User: The target is PTS sugar transporter subunit IIA from Enterococcus.

Target sequence: MWKEKKTYQEYLNKLVAPLIRGYYVDEEFEKRILKRESQQSTFVNKEFAFPHTTNQLSQHIVLSVGLITDQGLAETGGNGVIFLFAIPEEMTAEVENELFELYDILFELIKMGIDEFIELAPTQESFLKLIKSKGERLHE

Starting binder: MRFSRLLTEEEEAEVILRAAERGEVVLVFELGGREWVGLPPAEEDEDPDFPWQVPIQPIPEPARETLRALQ

Reply: Every structure and effect on binding discussed here is a computed prediction, not a measurement.

User: The first step is Leu7Ile. Binder loop residue Leu7 rests against target Leu57, and their backbones hydrogen-bond. Would this variant bind weaker than the starting design, our reference, or stronger?

Reply: Probably neither; the two are predicted to be roughly equal. Isoleucine keeps both contacts and adds a backbone hydrogen bond to target Gln59, apparently a like-for-like swap. The reference stays.

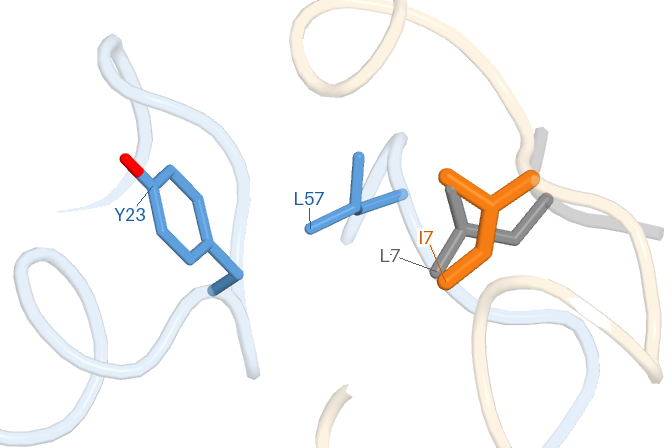
Leu7Ile, with the old side chain gray, the new one orange, and target Tyr23 and Leu57 blue. Each close-up shows one of several predicted models, with close polar atoms joined by dashes; a bond that most other predictions lack is treated as absent in the text.

User: Would Leu7Lys, at the same spot, hurt the binder's grip?

Reply: No, it is predicted to improve it, and this becomes the reference. Lysine keeps the backbone pairing and hydrogen-bonds to the backbones of target Tyr23 and Leu57. Its amino group, which leucine and isoleucine lack, probably helps anchor the loop.

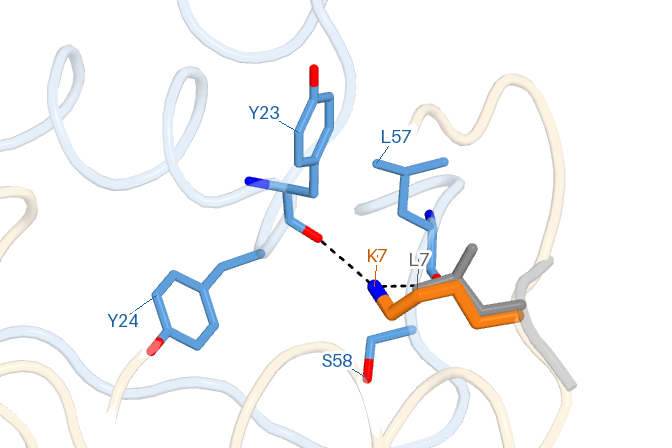
Leu7Lys with target Tyr23, Tyr24, Leu57 and Ser58.

User: Binder loop residue Thr8 only grazes target Gln59. Tell me what Thr8Tyr does to affinity.

Reply: It lowers predicted affinity sharply. Tyrosine merely brushes target Tyr23, which loses its contacts with binder Arg2 and Phe3. The bulky ring may unsettle the binder's N-terminal loop.

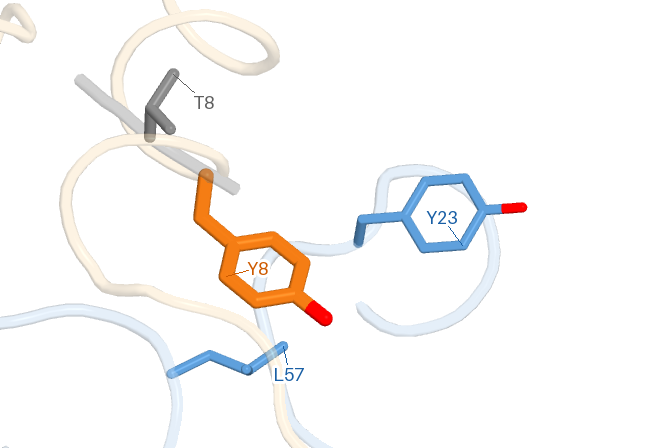
Thr8Tyr near target Tyr23 and Leu57, with the old binder overlaid on the new pose.

User: Glu9, in the binder's helix, hydrogen-bonds to target His60. Can I order Glu9Leu without worrying about losing binding?

Reply: No, predicted binding drops steeply. Leucine finds no lasting partner. Binder Glu12 takes over the bond to His60, so losing the original polar contact may shift the helix.

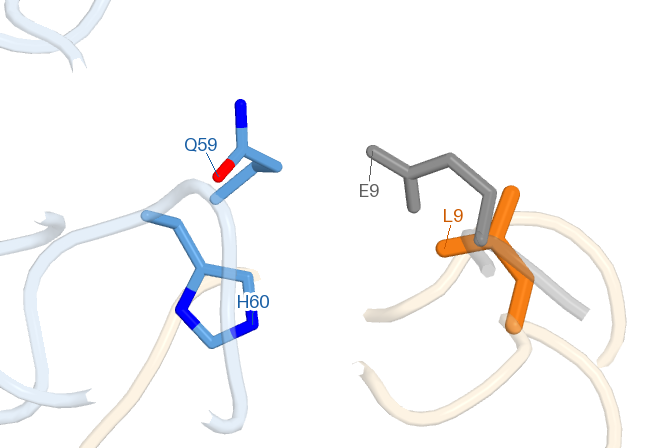
Glu9Leu with target Gln59 and His60.

User: Binder loop residue Pro51 lies against target Leu67 and Thr69. Would Pro51Asp bind weaker than the reference, or stronger?

Reply: Weaker, the prediction says, even though aspartate hydrogen-bonds to both residues. Proline's rigidity, just ahead of the binder's third strand, may be worth more than those bonds.

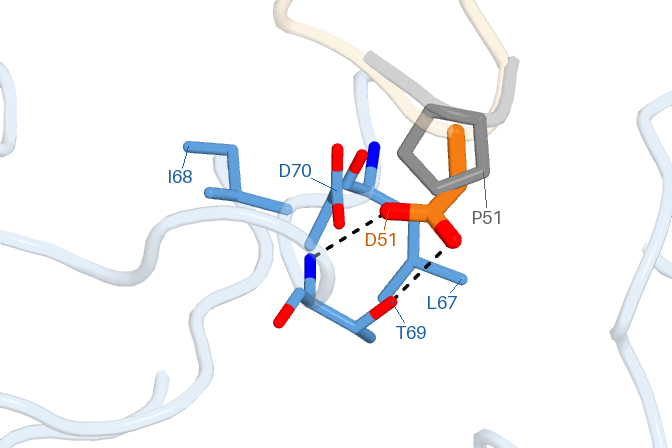
Pro51Asp with target Leu67, Ile68, Thr69 and Asp70.

User: Ser4, in the binder's N-terminal loop, hardly reaches target Leu57. Would Ser4Val hurt the grip?

Reply: Yes, it is expected to weaken binding greatly. Valine meets target Gln56, but binder Leu6 loses its backbone bond to that residue, and binder Arg2 and Phe3 leave target Tyr23. A nonpolar group here may pull the loop out of place.

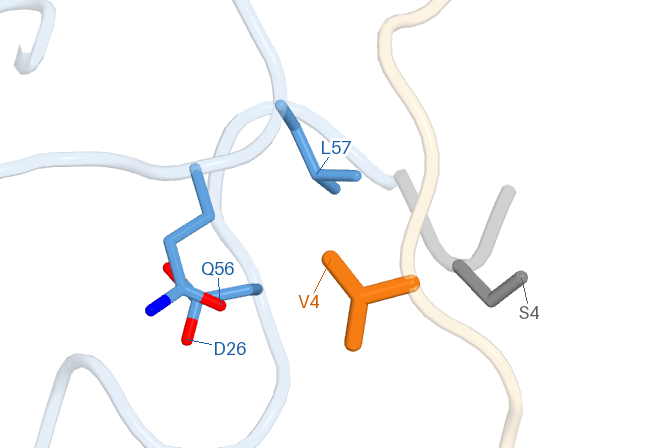
Ser4Val with target Asp26, Gln56 and Leu57.

User: Pro55, in the binder's third strand, contacts target Leu19. What does Pro55Gln do to affinity?

Reply: It raises predicted affinity, so the change joins Leu7Lys in the reference. Glutamine lies against target Tyr24 and Val62, while binder Leu6 gains target Tyr24 and Val25. Glutamine reaches farther than proline and probably suits a strand better.

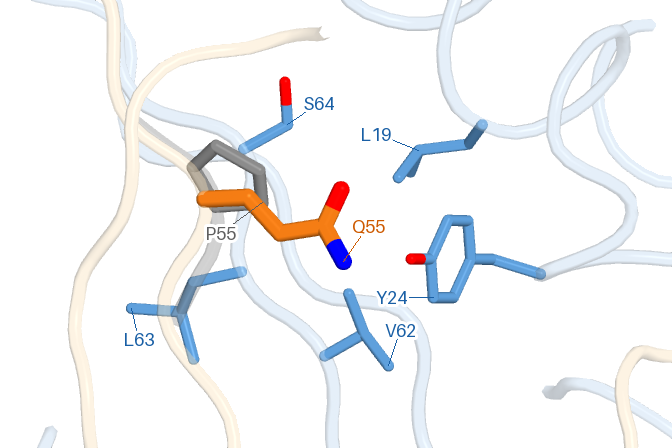
Pro55Gln with target Leu19, Tyr24, Val62, Leu63 and Ser64.

User: Binder loop residue Arg2 now has no stable target contact. Can I safely order Arg2Glu?

Reply: Yes, binding is expected to hold steady. Glutamate finds no partner either, which likely explains why reversing the charge matters little. The reference stays.

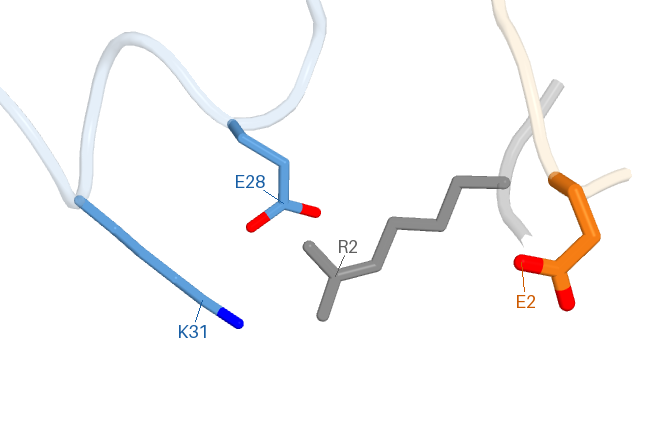
Arg2Glu with target Glu28 and Lys31.

User: Binder Ser4 now skims target Asp26, Glu27 and Leu57. Would Ser4Thr bind weaker or stronger?

Reply: Probably neither; predicted binding is similar, so serine stays. Threonine settles against target Glu27. It is shaped like valine but retains a hydroxyl, suggesting that polarity matters here, although valine was tried on an earlier reference.

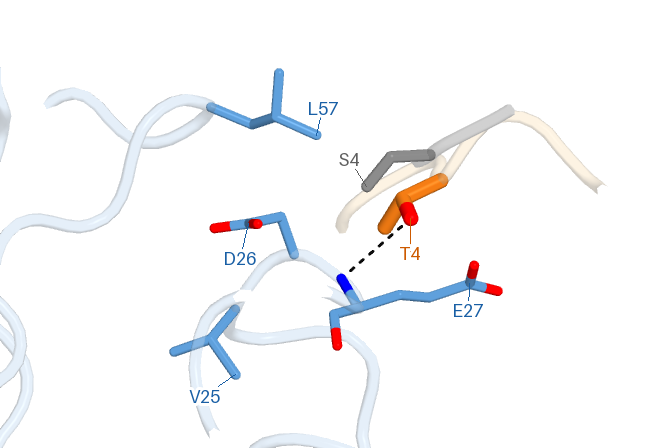
Ser4Thr with target Val25, Asp26, Glu27 and Leu57.

User: Binder loop residue Asp45 touches target Pro18 and forms a salt bridge with target Arg21. Would Asp45Asn hurt the grip?

Reply: Yes, modelled binding weakens. Asparagine loses both contacts and only brushes target Lys14. Since the two side chains are close in size, the missing charge is the likely cause.

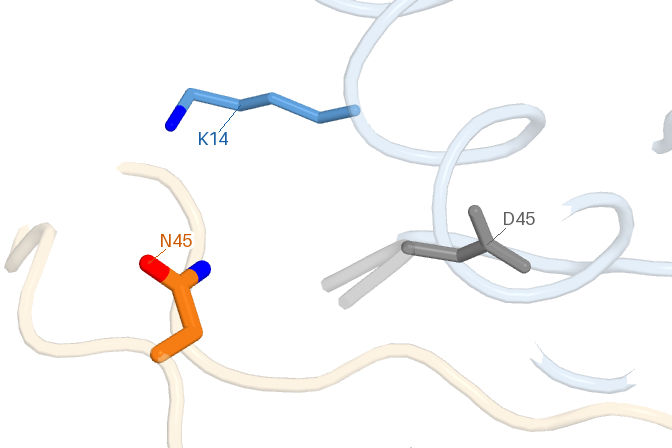
Asp45Asn near target Lys14, with the old binder overlaid on the new pose.

User: Gln53, in the binder's third strand, makes a backbone hydrogen bond to target Gln124. Tell me what Gln53Ile does to affinity.

Reply: It lowers computed affinity. Isoleucine keeps that bond and adds contact with target Leu15, but binder Leu6 loses target Tyr24, Val25 and Ser58. The local gain may come at the expense of fit elsewhere.

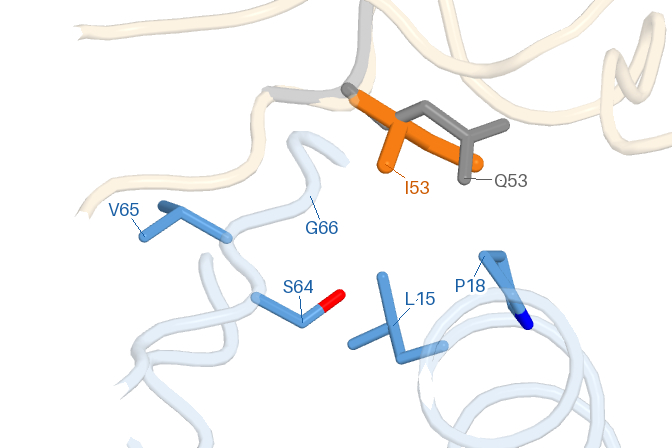
Gln53Ile with target Leu15, Pro18 and Ser64 to Gly66.

User: Can I order Gln53Tyr instead without losing binding?

Reply: No, predicted binding falls a long way. Tyrosine keeps the backbone bond and touches target Leu15 and Pro18, yet binder Leu6 and Lys7 lose contacts. Both changes suggest that hydrophobic bulk here disturbs how the binder sits.

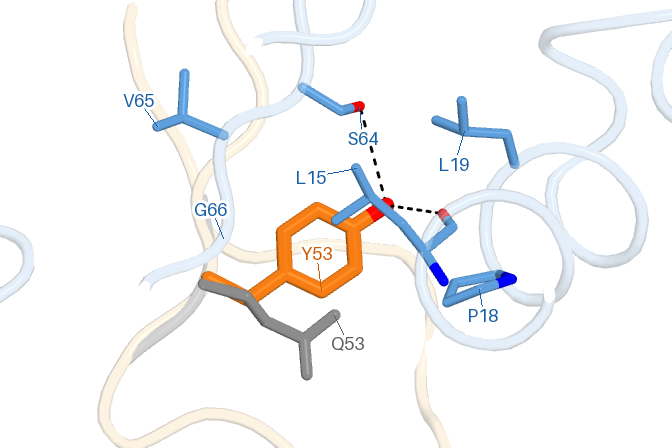
Gln53Tyr with target Leu15, Pro18, Leu19 and Ser64 to Gly66.

User: Binder loop residue Val25 leans on target Glu125. Would Val25Met bind weaker than the reference, or stronger?

Reply: Weaker, by the prediction. Methionine still touches Glu125, while target Tyr24 gains hydrogen bonds from binder Gln55 and Gln57 and loses binder Leu6. These mixed shifts don't explain the drop.

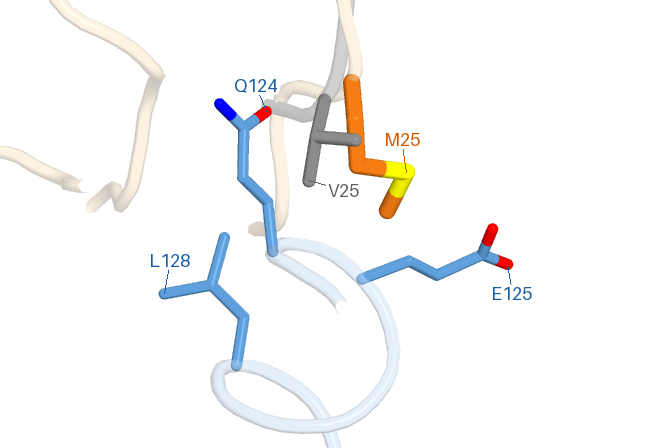
Val25Met with target Gln124, Glu125 and Leu128.

User: Pro58, in the binder's third strand, sits against target His60. Would Pro58Val hurt the grip?

Reply: No, modelled binding holds steady. Valine makes only glancing contact with target His60, Ile61 and Glu98, so close packing here seems dispensable. The reference keeps proline.

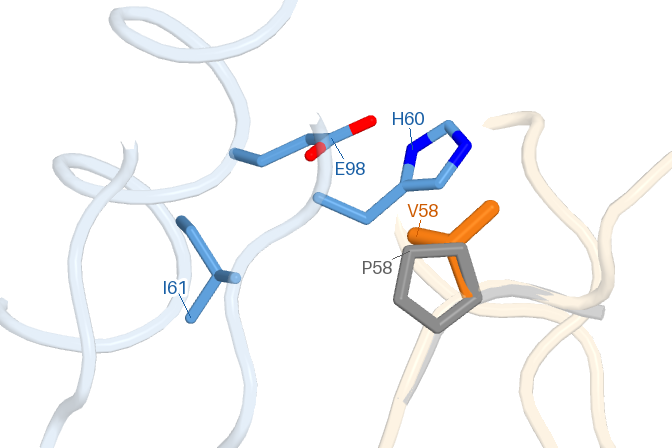
Pro58Val with target His60, Ile61 and Glu98.

User: Binder loop residue Pro40 just grazes target Gln124. What does Pro40Tyr do to affinity?

Reply: It leaves predicted affinity about unchanged and is not kept. Tyrosine lies against target Gln124 and Leu128 and hydrogen-bonds to the backbone of target Glu125. Losses at binder Leu6 and Lys7 may offset those gains.

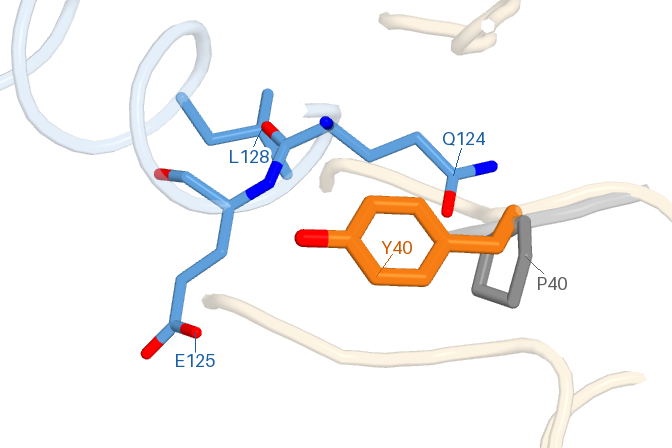
Pro40Tyr with target Gln124, Glu125 and Leu128.

User: Trp52, in the binder's third strand, nestles among target Val65, Leu67, Phe117, Thr123, Gln124 and Phe127. Can I order Trp52Arg without worry?

Reply: No, binding is expected to drop. Arginine preserves the backbone pairing with target Leu67 and hydrogen-bonds to target Thr69 and Pro122, but gives up most of the packing. This largely hydrophobic pocket probably prefers a broad ring to a charged chain.

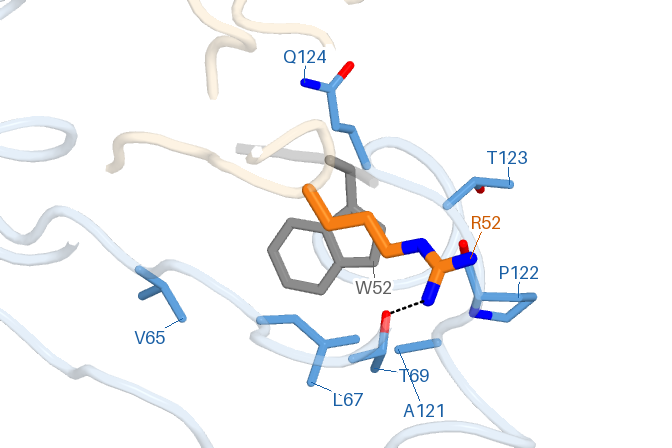
Trp52Arg with target Val65, Leu67, Thr69 and Ala121 to Gln124.

User: Phe29, in the binder's first strand, covers target Ile131 and Lys132. Would Phe29Ala bind weaker or stronger?

Reply: Probably neither; the predictions are roughly equal, and the reference stays. Alanine scarcely reaches target Gly135. Binder Val26 and Val28 replace binder Leu27 against target Leu128, so the strand may compensate by resettling.

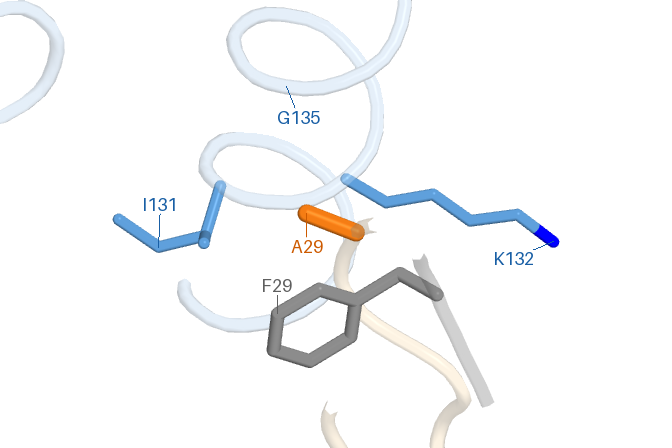
Phe29Ala with target Ile131, Lys132 and Gly135.

User: This step returns to binder Pro40 and its faint contact with target Gln124. Would Pro40Lys hurt the grip?

Reply: No, it is predicted to improve it, making this the reference. Lysine also only grazes Gln124, so local contacts don't explain the gain. Elsewhere, binder Phe3 regains target Tyr23 and binder Leu6 meets target Gln59.

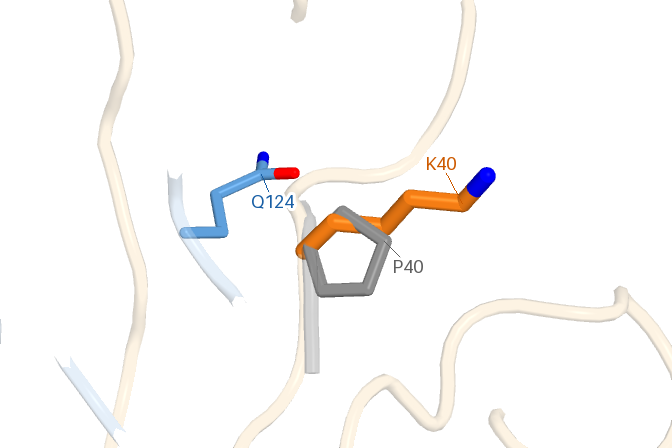
Pro40Lys with target Gln124.

User: Leu31, in the binder's first strand, contacts target Glu101, Ile105 and Ile131. Tell me what Leu31Ile does to affinity.

Reply: It leaves computed affinity essentially unchanged, so leucine stays. Isoleucine touches target Ile105 and Gly135, and either hydrophobic side chain seems to suit this helical surface.

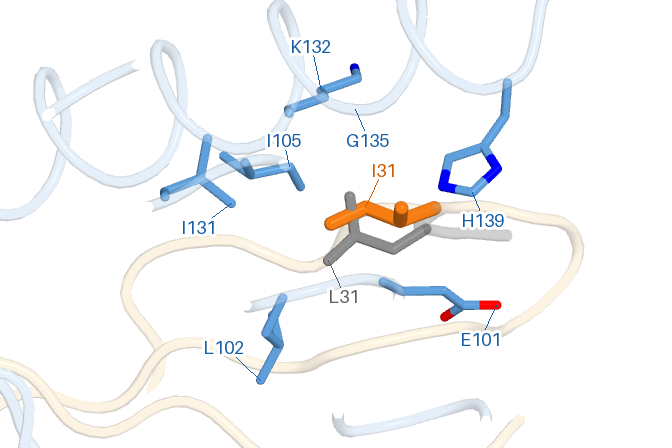
Leu31Ile with target residues including Glu101, Ile105, Ile131 and Gly135.

User: Which design comes out best overall?

Reply: Leu7Lys/Pro40Lys/Pro55Gln, which is predicted to bind far better than the starting design, with a confidently modelled interface.

Final binder: MRFSRLKTEEEEAEVILRAAERGEVVLVFELGGREWVGLKPAEEDEDPDFPWQVQIQPIPEPARETLRALQ

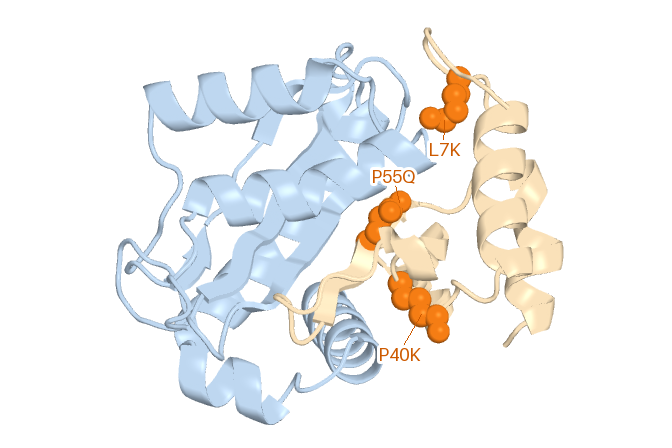
The final complex, with the target pale blue, the binder pale orange and the Leu7Lys/Pro40Lys/Pro55Gln side chains as orange spheres.

User: What does this target want from a binder?

Reply: The predictions favor a binder strand whose residues 52, 54 and 56 pair with the backbones of target Leu67, Val65 and Leu63. On the binder, they favor rigid Pro51, aromatic Trp52 in the hydrophobic pocket, glutamine over isoleucine or tyrosine at 53, and glutamine over proline at 55.

Around that strand, they favor polar anchors: binder Lys7 bonding to the target backbone, binder Glu9 at target His60, and binder Asp45 at target Arg21. Lysine at binder position 40 and valine over methionine at 25 are also preferred, for unclear reasons. Binder positions 2, 29, 31 and 58 tolerate the changes tried.

They argue against removing the acids at binder positions 9 and 45, placing a large ring at 8, or exchanging the small hydroxyl side chain at 4 for valine. Extra local contacts are no guarantee of better predicted binding, since they often come with losses elsewhere.